# An antibody Fv against a winged helix DNA-binding protein

The target, a winged helix DNA-binding protein: MGQRDETTGFQRDILCVLCGLEDPKGMEIQSELEEYYGSDVLHARVYQNLDSLVERGLVEKGERDSRTNYYRITDAGREAIEDVVAWKRTYTEDLEADPV

The starting Fv: VH: EVQLVESGGGLVQPGGSLRLSCAASGFSIRIDVMNWVRQAPGKGLEWVGEIYLSNSEITTHYAESVKGRFTISRDDSKNSLYLQMNSLKTEDTAVYYCARAKRISLLDPGKTRGMNPWGQGTTVTVSS VL: DIVMTQTPLSLSVTPGQPASISCKSSQSLLDSDGDTWLNWVLQKPGQSPQRLIYEASIRSSGVPDRFSGSGSGTDFTLKISRVEAEDVGVYYCMQNLNPPTFGQGTKLEIK

The site centres on a target loop, Leu21 to Lys25, that includes the acidic Glu22 and Asp23. Cys19 and Gly20 end the helix before it, and the helix after it presents Glu28, Ser31, Glu32 and Glu35. Nearby strands supply Arg64, Tyr70 and Arg72, and another helix supplies Arg78.

Binder residues carry H: or L: for the heavy or light chain and are numbered sequentially along each; target residues have no prefix. Every structure here is predicted, and every effect reflects a computed assessment of the interface rather than a measurement.

## Step 1

Q: Can one positive residue replace another in CDR-H3, as in H:Arg113→Lys?

A: The variant ranks far worse than the start, which remains the running best. The arginine lies against Glu22 and hydrogen-bonds to the backbone of Glu22 and Asp23, whereas the lysine variant cannot be placed reliably. Arginine's longer reach and branched hydrogen-bonding tip probably matter beyond its charge.

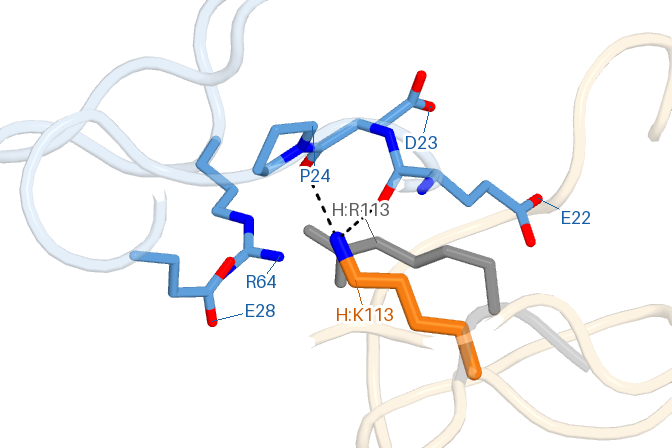
H:Arg113→Lys near Glu22, Asp23 and Glu28, with the old side chain gray, the new one orange and target residues blue. The close-ups each come from a single predicted structure, whose polar contacts are dashed; the description keeps to bonds found in a majority of the models.

## Step 2

Q: What does H:Ile31→Asn do in CDR-H1?

A: Predicted binding is much weaker. Isoleucine rests on Gly20, and with asparagine no dependable complex emerges. Glycine leaves the helix backbone exposed, and a nonpolar side chain may cover it better than an amide.

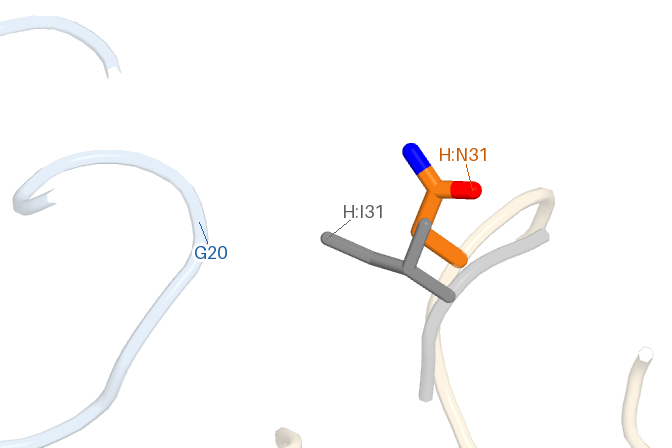
H:Ile31→Asn beside the target's Gly20.

## Step 3

Q: How does a charge reversal in CDR-H3, H:Asp108→Lys, fare?

A: It is predicted to be beneficial and becomes the running best. Aspartate has no lasting target contact, while lysine forms a salt bridge with Glu28. A positive charge facing this acidic helix apparently outweighs the loss of H:Ile104's contact with Pro24 and H:Leu107's backbone hydrogen bond to Glu32.

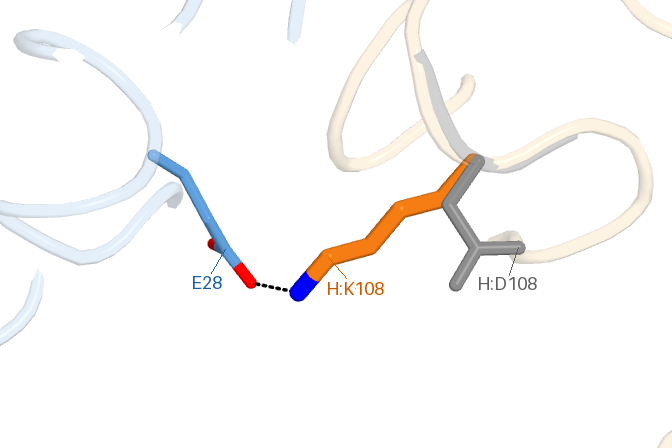
H:Asp108→Lys with the target's Glu28.

## Step 4

Q: What about another lysine nearby, H:Leu106→Lys?

A: This ranks far lower and is dropped. Leucine sits against Leu21 while its backbone hydrogen-bonds to Glu32; with lysine, the binding mode is uncertain. Even amid acidic residues, Leu21 seems to call for a hydrophobic partner.

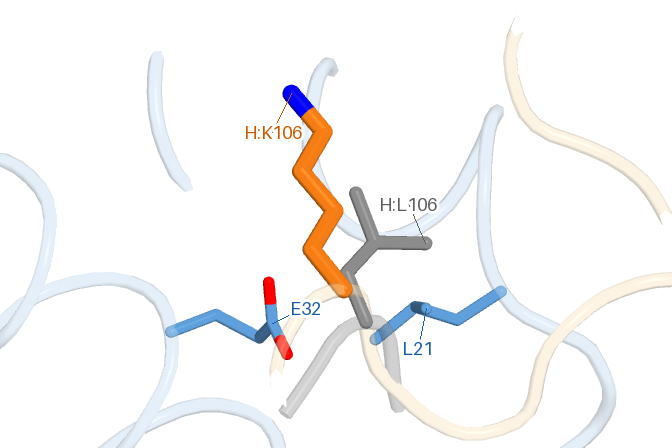
H:Leu106→Lys alongside Leu21 and Glu32.

## Step 5

Q: What follows from an aromatic ring in CDR-H3, H:Arg103→Tyr?

A: It is predicted to impair binding severely. The arginine makes a backbone-to-backbone hydrogen bond with Glu22, and the variant has no trustworthy placement. Tyrosine could offer the same backbone atoms, so the contacts do not explain the loss.

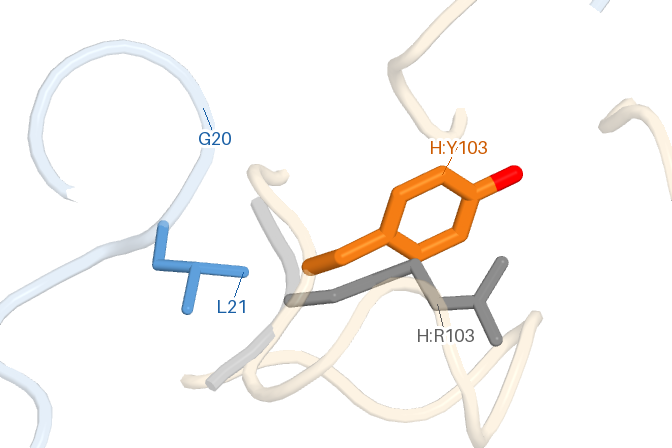
H:Arg103→Tyr near Gly20 and Leu21.

## Step 6

Q: How does H:Asp32→Asn/H:Lys102→Arg/L:Pro99→Leu compare with the running best?

A: It ranks better, and all three mutations are carried forward. Like the lysine, H:Arg102 hydrogen-bonds to the Cys19 backbone, touches Glu22 and lies near the like-charged Arg78. It also trades packing against Leu21 for a hydrogen bond to that residue's backbone. Elsewhere, H:Leu107 regains its bond to Glu32 and H:Lys108 settles against Glu28.

H:Asn32 loses a marginal contact with Gly20, and neither residue at L:99 engages the target steadily. Arginine's ability to span backbone carbonyls is a plausible cause, but no mutation is isolated here.

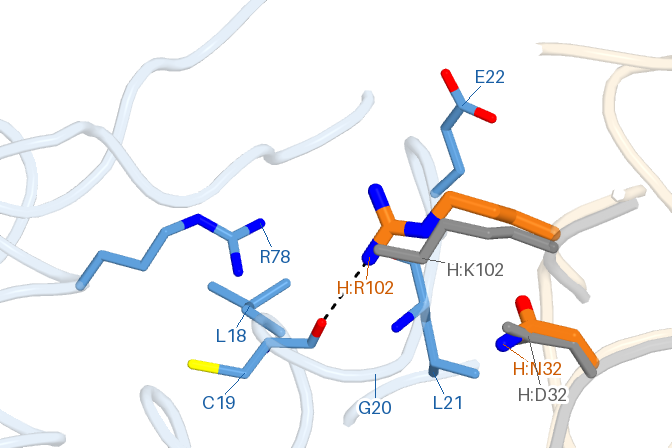
H:Asp32→Asn/H:Lys102→Arg with Leu18 through Glu22 and Arg78.

## Step 7

Q: Suppose that position turns hydrophobic, with H:Arg102→Ile?

A: The mutation is predicted to be strongly deleterious. Isoleucine still touches Glu22, but its side chain cannot hydrogen-bond to Cys19 or Leu21. The Fv shifts, parting H:Ile31 from Gly20 and breaking H:Arg103's bond to Glu22, which suggests that H:Arg102 holds its neighbours in register.

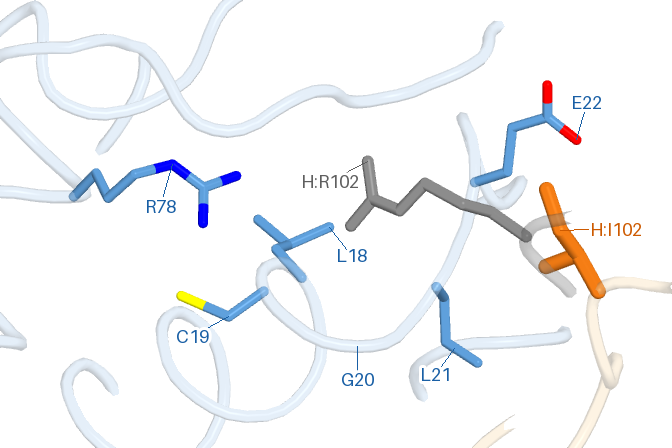
H:Arg102→Ile among Cys19, Leu21, Glu22 and Arg78.

## Step 8

Q: What happens when H:Arg103→Gly removes a side chain altogether?

A: The design ranks worse, so arginine stays. The backbone bond to Glu22 survives and H:Arg102 gains a salt bridge with that glutamate, but H:Leu107 loses its packing against Glu32, as does H:Lys108 against Glu28. Glycine's flexibility may loosen the rest of CDR-H3.

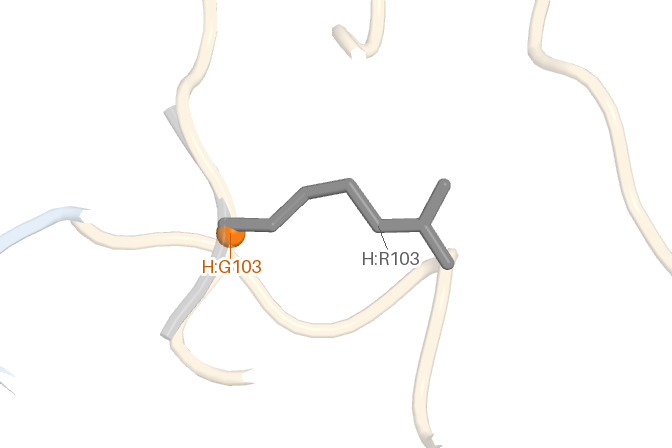
H:Arg103→Gly, with no target residue near enough to draw.

## Step 9

Q: Where does H:Arg102→Glu/L:Asp33→Val/L:Asp35→Gln rank?

A: Far lower, and no convincing complex is predicted. In the running best, H:Arg102 bonds to the target backbone, L:Asp35 forms a salt bridge with Lys25, and L:Asp33 grazes that lysine. Glutamate cannot donate arginine's hydrogen bonds and glutamine cannot form a salt bridge, so either might contribute.

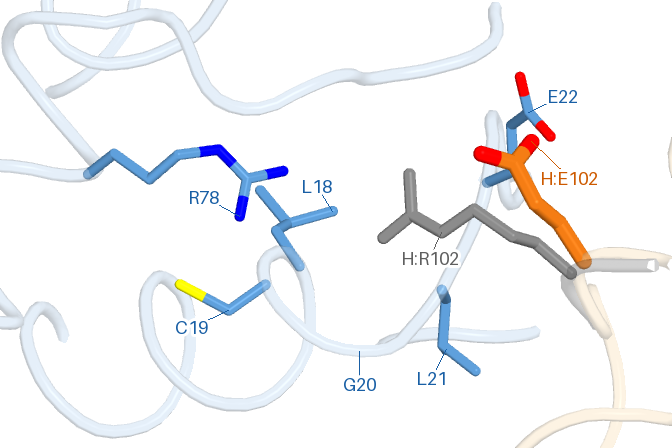
H:Arg102→Glu laid onto the earlier design's pose, near Cys19, Leu21, Glu22 and Arg78.

## Step 10

Q: What does a smaller aromatic residue in CDR-L1, L:Trp37→Tyr, do?

A: Predicted binding is stronger, making this the running best. Neither side chain contacts the target consistently. H:Arg113 now also rests against Asp23, while L:Glu55 loses its packing against Arg64 and L:Asp33 comes near the like-charged Glu28. The benefit is presumably indirect; these mixed changes do not clearly explain it.

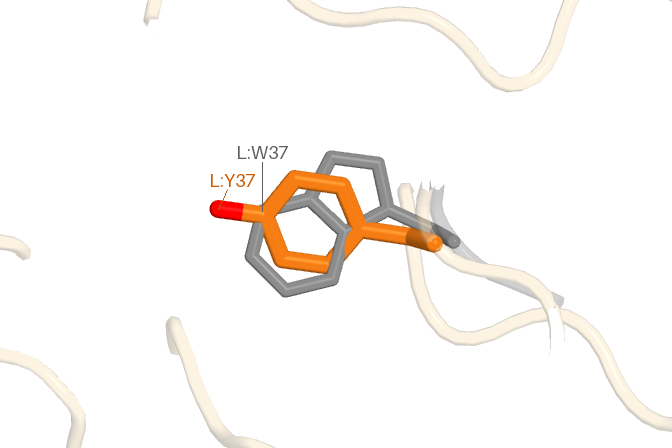
L:Trp37→Tyr, with no target residue close enough to show.

## Step 11

Q: How does the interface respond to H:Arg113→Glu?

A: The variant ranks far worse. The hydrogen bonds to the Glu22 and Asp23 backbone disappear, and the Fv docks differently, with the new glutamate paired with Arg64 but close to Glu28. Since lysine also fares poorly, the target loop seems to need arginine's particular geometry.

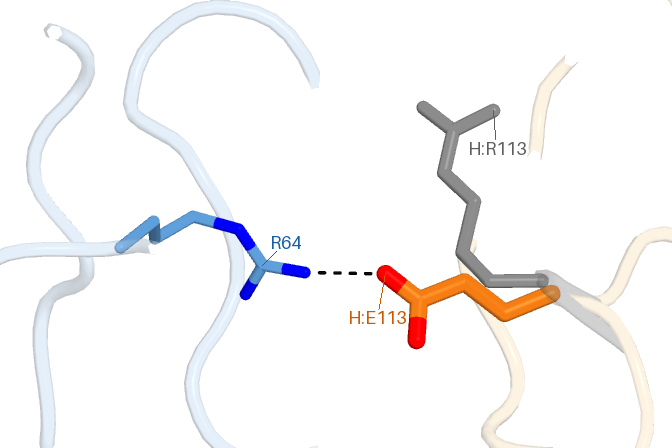
H:Arg113→Glu near Arg64, with the old binder laid onto the new pose.

## Step 12

Q: What is the effect of H:Ser28→Tyr/H:Arg103→Lys/H:Ile104→Tyr?

A: Together they are predicted to impair binding greatly. Yet H:28 still has no regular target contact, H:Lys103 keeps the backbone bond to Glu22, and H:Tyr104 lies against Glu28 as isoleucine does. Their neighbours change more: H:Ser105 and H:Lys108 lose packing against Glu28, and H:Arg113 exchanges packing against Asp23 for a salt bridge with Glu28. CDR-H3 may be distorted, though the responsible mutation is unclear.

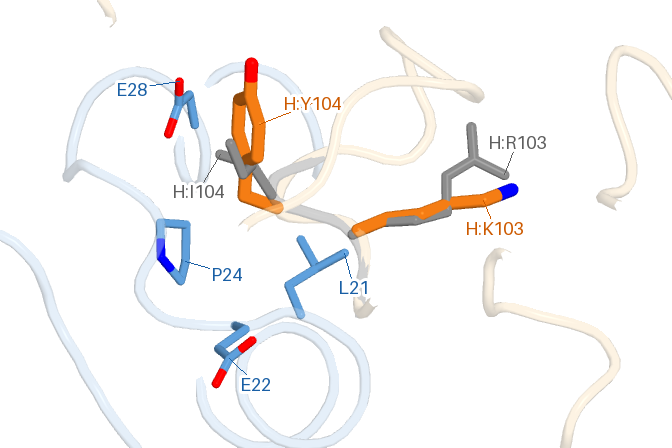
H:Arg103→Lys/H:Ile104→Tyr with Leu21, Glu22, Pro24 and Glu28.

## Step 13

Q: And the combination H:Arg102→Glu/H:Ser105→Phe/L:Gly34→Leu?

A: Predicted binding is far weaker. H:Glu102 gives up the bonds to Cys19 and Leu21 and puts a negative charge beside Glu22. H:Phe105 spreads over Glu28, Ser31 and Glu32 without serine's hydrogen bond to Glu32, and L:Leu34 touches Met27 in place of glycine's backbone bond to Arg64. The Fv shifts, losing further contacts from Gly20 to Glu22. New packing apparently cannot replace that grip, although the mutations' shares are unknown.

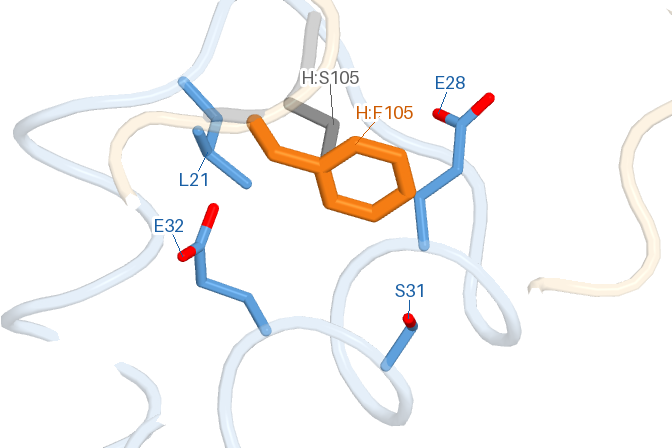
H:Ser105→Phe near Leu21, Glu28, Ser31 and Glu32.

## Step 14

Q: What does H:Ser105→Arg do opposite the acidic helix?

A: It is predicted to be highly deleterious. Serine tucks against Glu28 and hydrogen-bonds to Glu32. Arginine forms salt bridges with Glu32 and Glu35 and bonds to the Ser31 backbone, but the Fv moves: H:Arg102 swaps its bonds to Cys19 and Leu21 for Gly20, which H:Ile31 leaves. Attractive local contacts seem to come at the expense of overall fit.

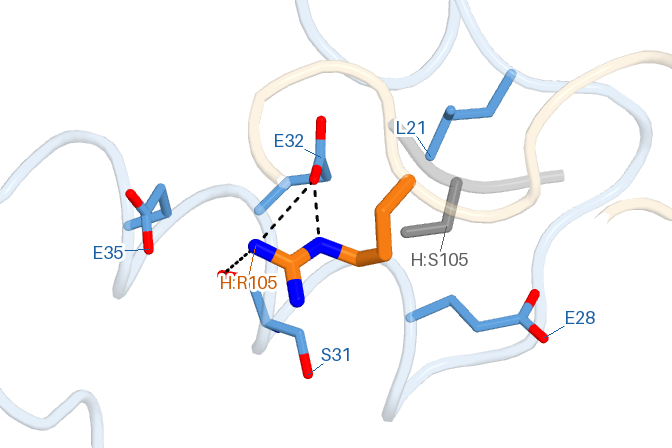
H:Ser105→Arg with Glu28, Ser31, Glu32 and Glu35.

## Step 15

Q: How does H:Arg103→Leu/L:Gly34→Leu/L:Asp35→Arg fare?

A: It ranks much lower, with no reliable docking. In the running best, the H:Arg103 backbone bonds to Glu22, the L:Gly34 backbone bonds to Arg64, and L:Asp35 pairs with Lys25 and Arg64. Arginine beside those positive residues would probably be repelled, but either leucine could also contribute.

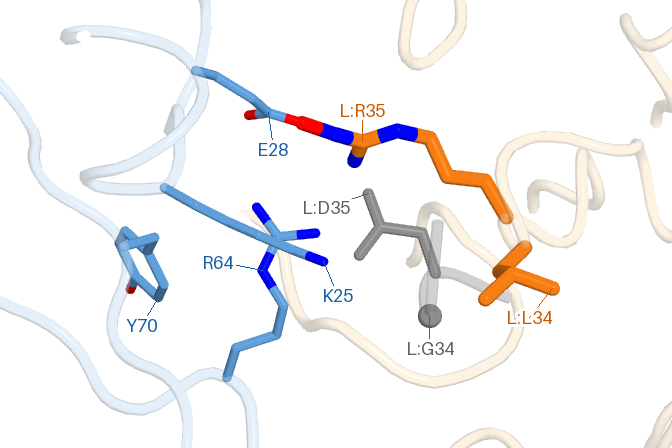
L:Gly34→Leu/L:Asp35→Arg near Lys25, Glu28, Arg64 and Tyr70.

## Step 16

Q: What comes of H:Ile104→Phe/H:Leu106→Lys/L:Ile58→Phe?

A: This set is predicted to impair binding sharply. H:Phe104 keeps the Glu28 contact, and L:Phe58 in CDR-L2 meets Arg64 instead of Tyr70. H:Lys106 retains the backbone bond to Glu32 but loses Leu21, while H:Ile31 leaves Gly20 and other packing around Glu28 thins. The lysine is a likely contributor, given its effect alone in step 4.

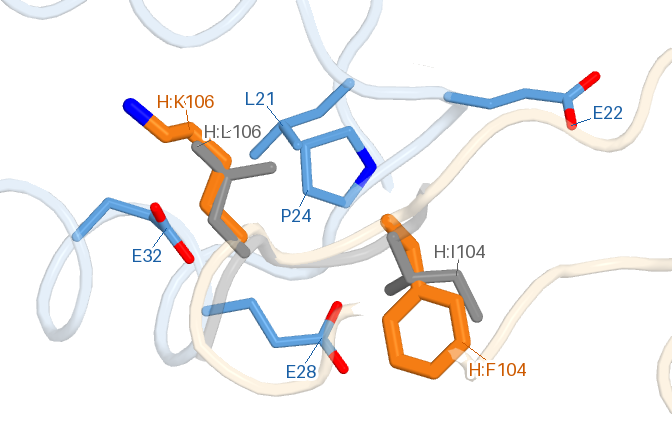
H:Ile104→Phe/H:Leu106→Lys with Leu21, Pro24, Glu28 and Glu32.

## Step 17

Q: What about a short, branched side chain, H:Arg102→Val?

A: The design ranks far worse. Valine only brushes Glu22, and the bonds to Cys19 and Leu21 vanish. As with isoleucine, the Fv slides, H:Ile31 loses Gly20 and H:Arg103 loses its bond to Glu22. New contacts, such as H:Leu107 with Tyr36, do not appear to compensate.

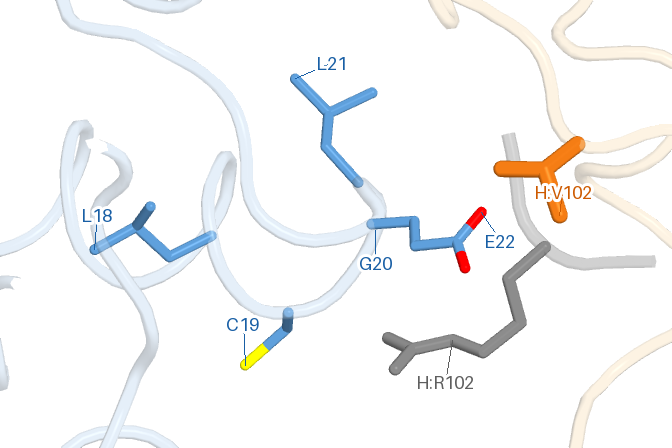
H:Arg102→Val beside the stretch from Leu18 to Glu22.

## Step 18

Q: Where does H:Leu106→Phe/H:Pro109→Gly/L:Leu99→Pro leave the design?

A: Predicted binding is weaker, so the running best stands. H:Phe106 keeps the Leu21 and Glu32 contacts and reaches Gly20, but H:Ile31 loses Gly20 and H:Ser105 lifts off Glu28. Neither H:109 nor L:99 steadily touches the target, before or after. The ring may displace H:Ile31, or the proline changes may alter loop shape; this step cannot distinguish them.

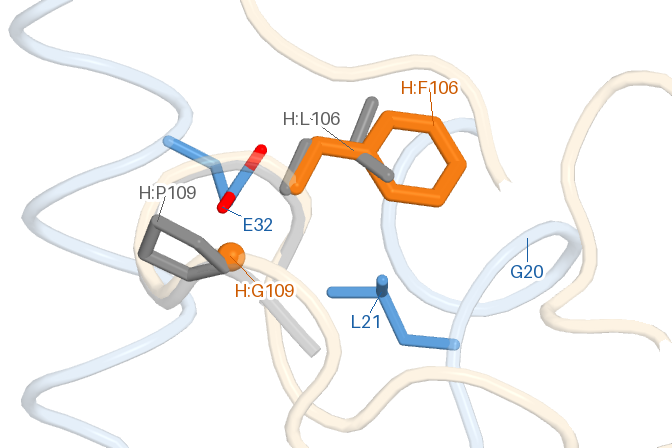
H:Leu106→Phe/H:Pro109→Gly with Gly20, Leu21 and Glu32.

## The overall best

The design from step 10 ranks far better than the start, and its interface is predicted with confidence. It carries H:Asp32→Asn/H:Lys102→Arg/H:Asp108→Lys/L:Trp37→Tyr/L:Pro99→Leu.

Its sequence: VH: EVQLVESGGGLVQPGGSLRLSCAASGFSIRINVMNWVRQAPGKGLEWVGEIYLSNSEITTHYAESVKGRFTISRDDSKNSLYLQMNSLKTEDTAVYYCARARRISLLKPGKTRGMNPWGQGTTVTVSS VL: DIVMTQTPLSLSVTPGQPASISCKSSQSLLDSDGDTYLNWVLQKPGQSPQRLIYEASIRSSGVPDRFSGSGSGTDFTLKISRVEAEDVGVYYCMQNLNLPTFGQGTKLEIK

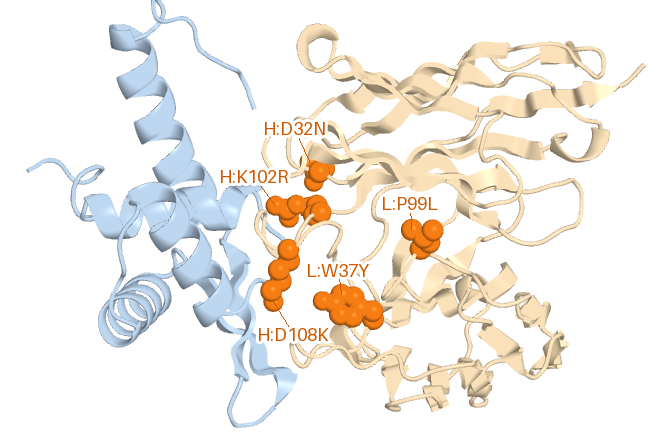
The whole final complex, with the target pale blue, the binder pale orange and side chains that differ from the start as orange spheres.

## What this target wants from a binder

The predictions favor a CDR-H3 that grips the target backbone from Cys19 to Asp23, using arginines at H:102 and H:113. They also favor keeping arginine at H:103, although its contact runs through its backbone. Beside this polar core, they prefer aliphatic cover: H:Ile31 over Gly20 and H:Leu106 against Leu21.

Along the acidic helix, the favored arrangement is a small hydrogen-bonding serine at H:105 and a lysine at H:108 that reaches Glu28. The best design's light chain pairs L:Asp35 with Lys25 and Arg64, L:Arg51 with Glu22, and L:Tyr54 with Asp23 and Arg72, though none of these is tested alone. Tyrosine is favored over tryptophan at L:37 without any steady contact.

The predictions argue against hydrophobic or acidic residues at H:102, lysine or glutamate at H:113, bulk at H:105, and polar replacements at H:31 or H:106. Added positive charge appears to help only where it leaves the hold on the target loop intact.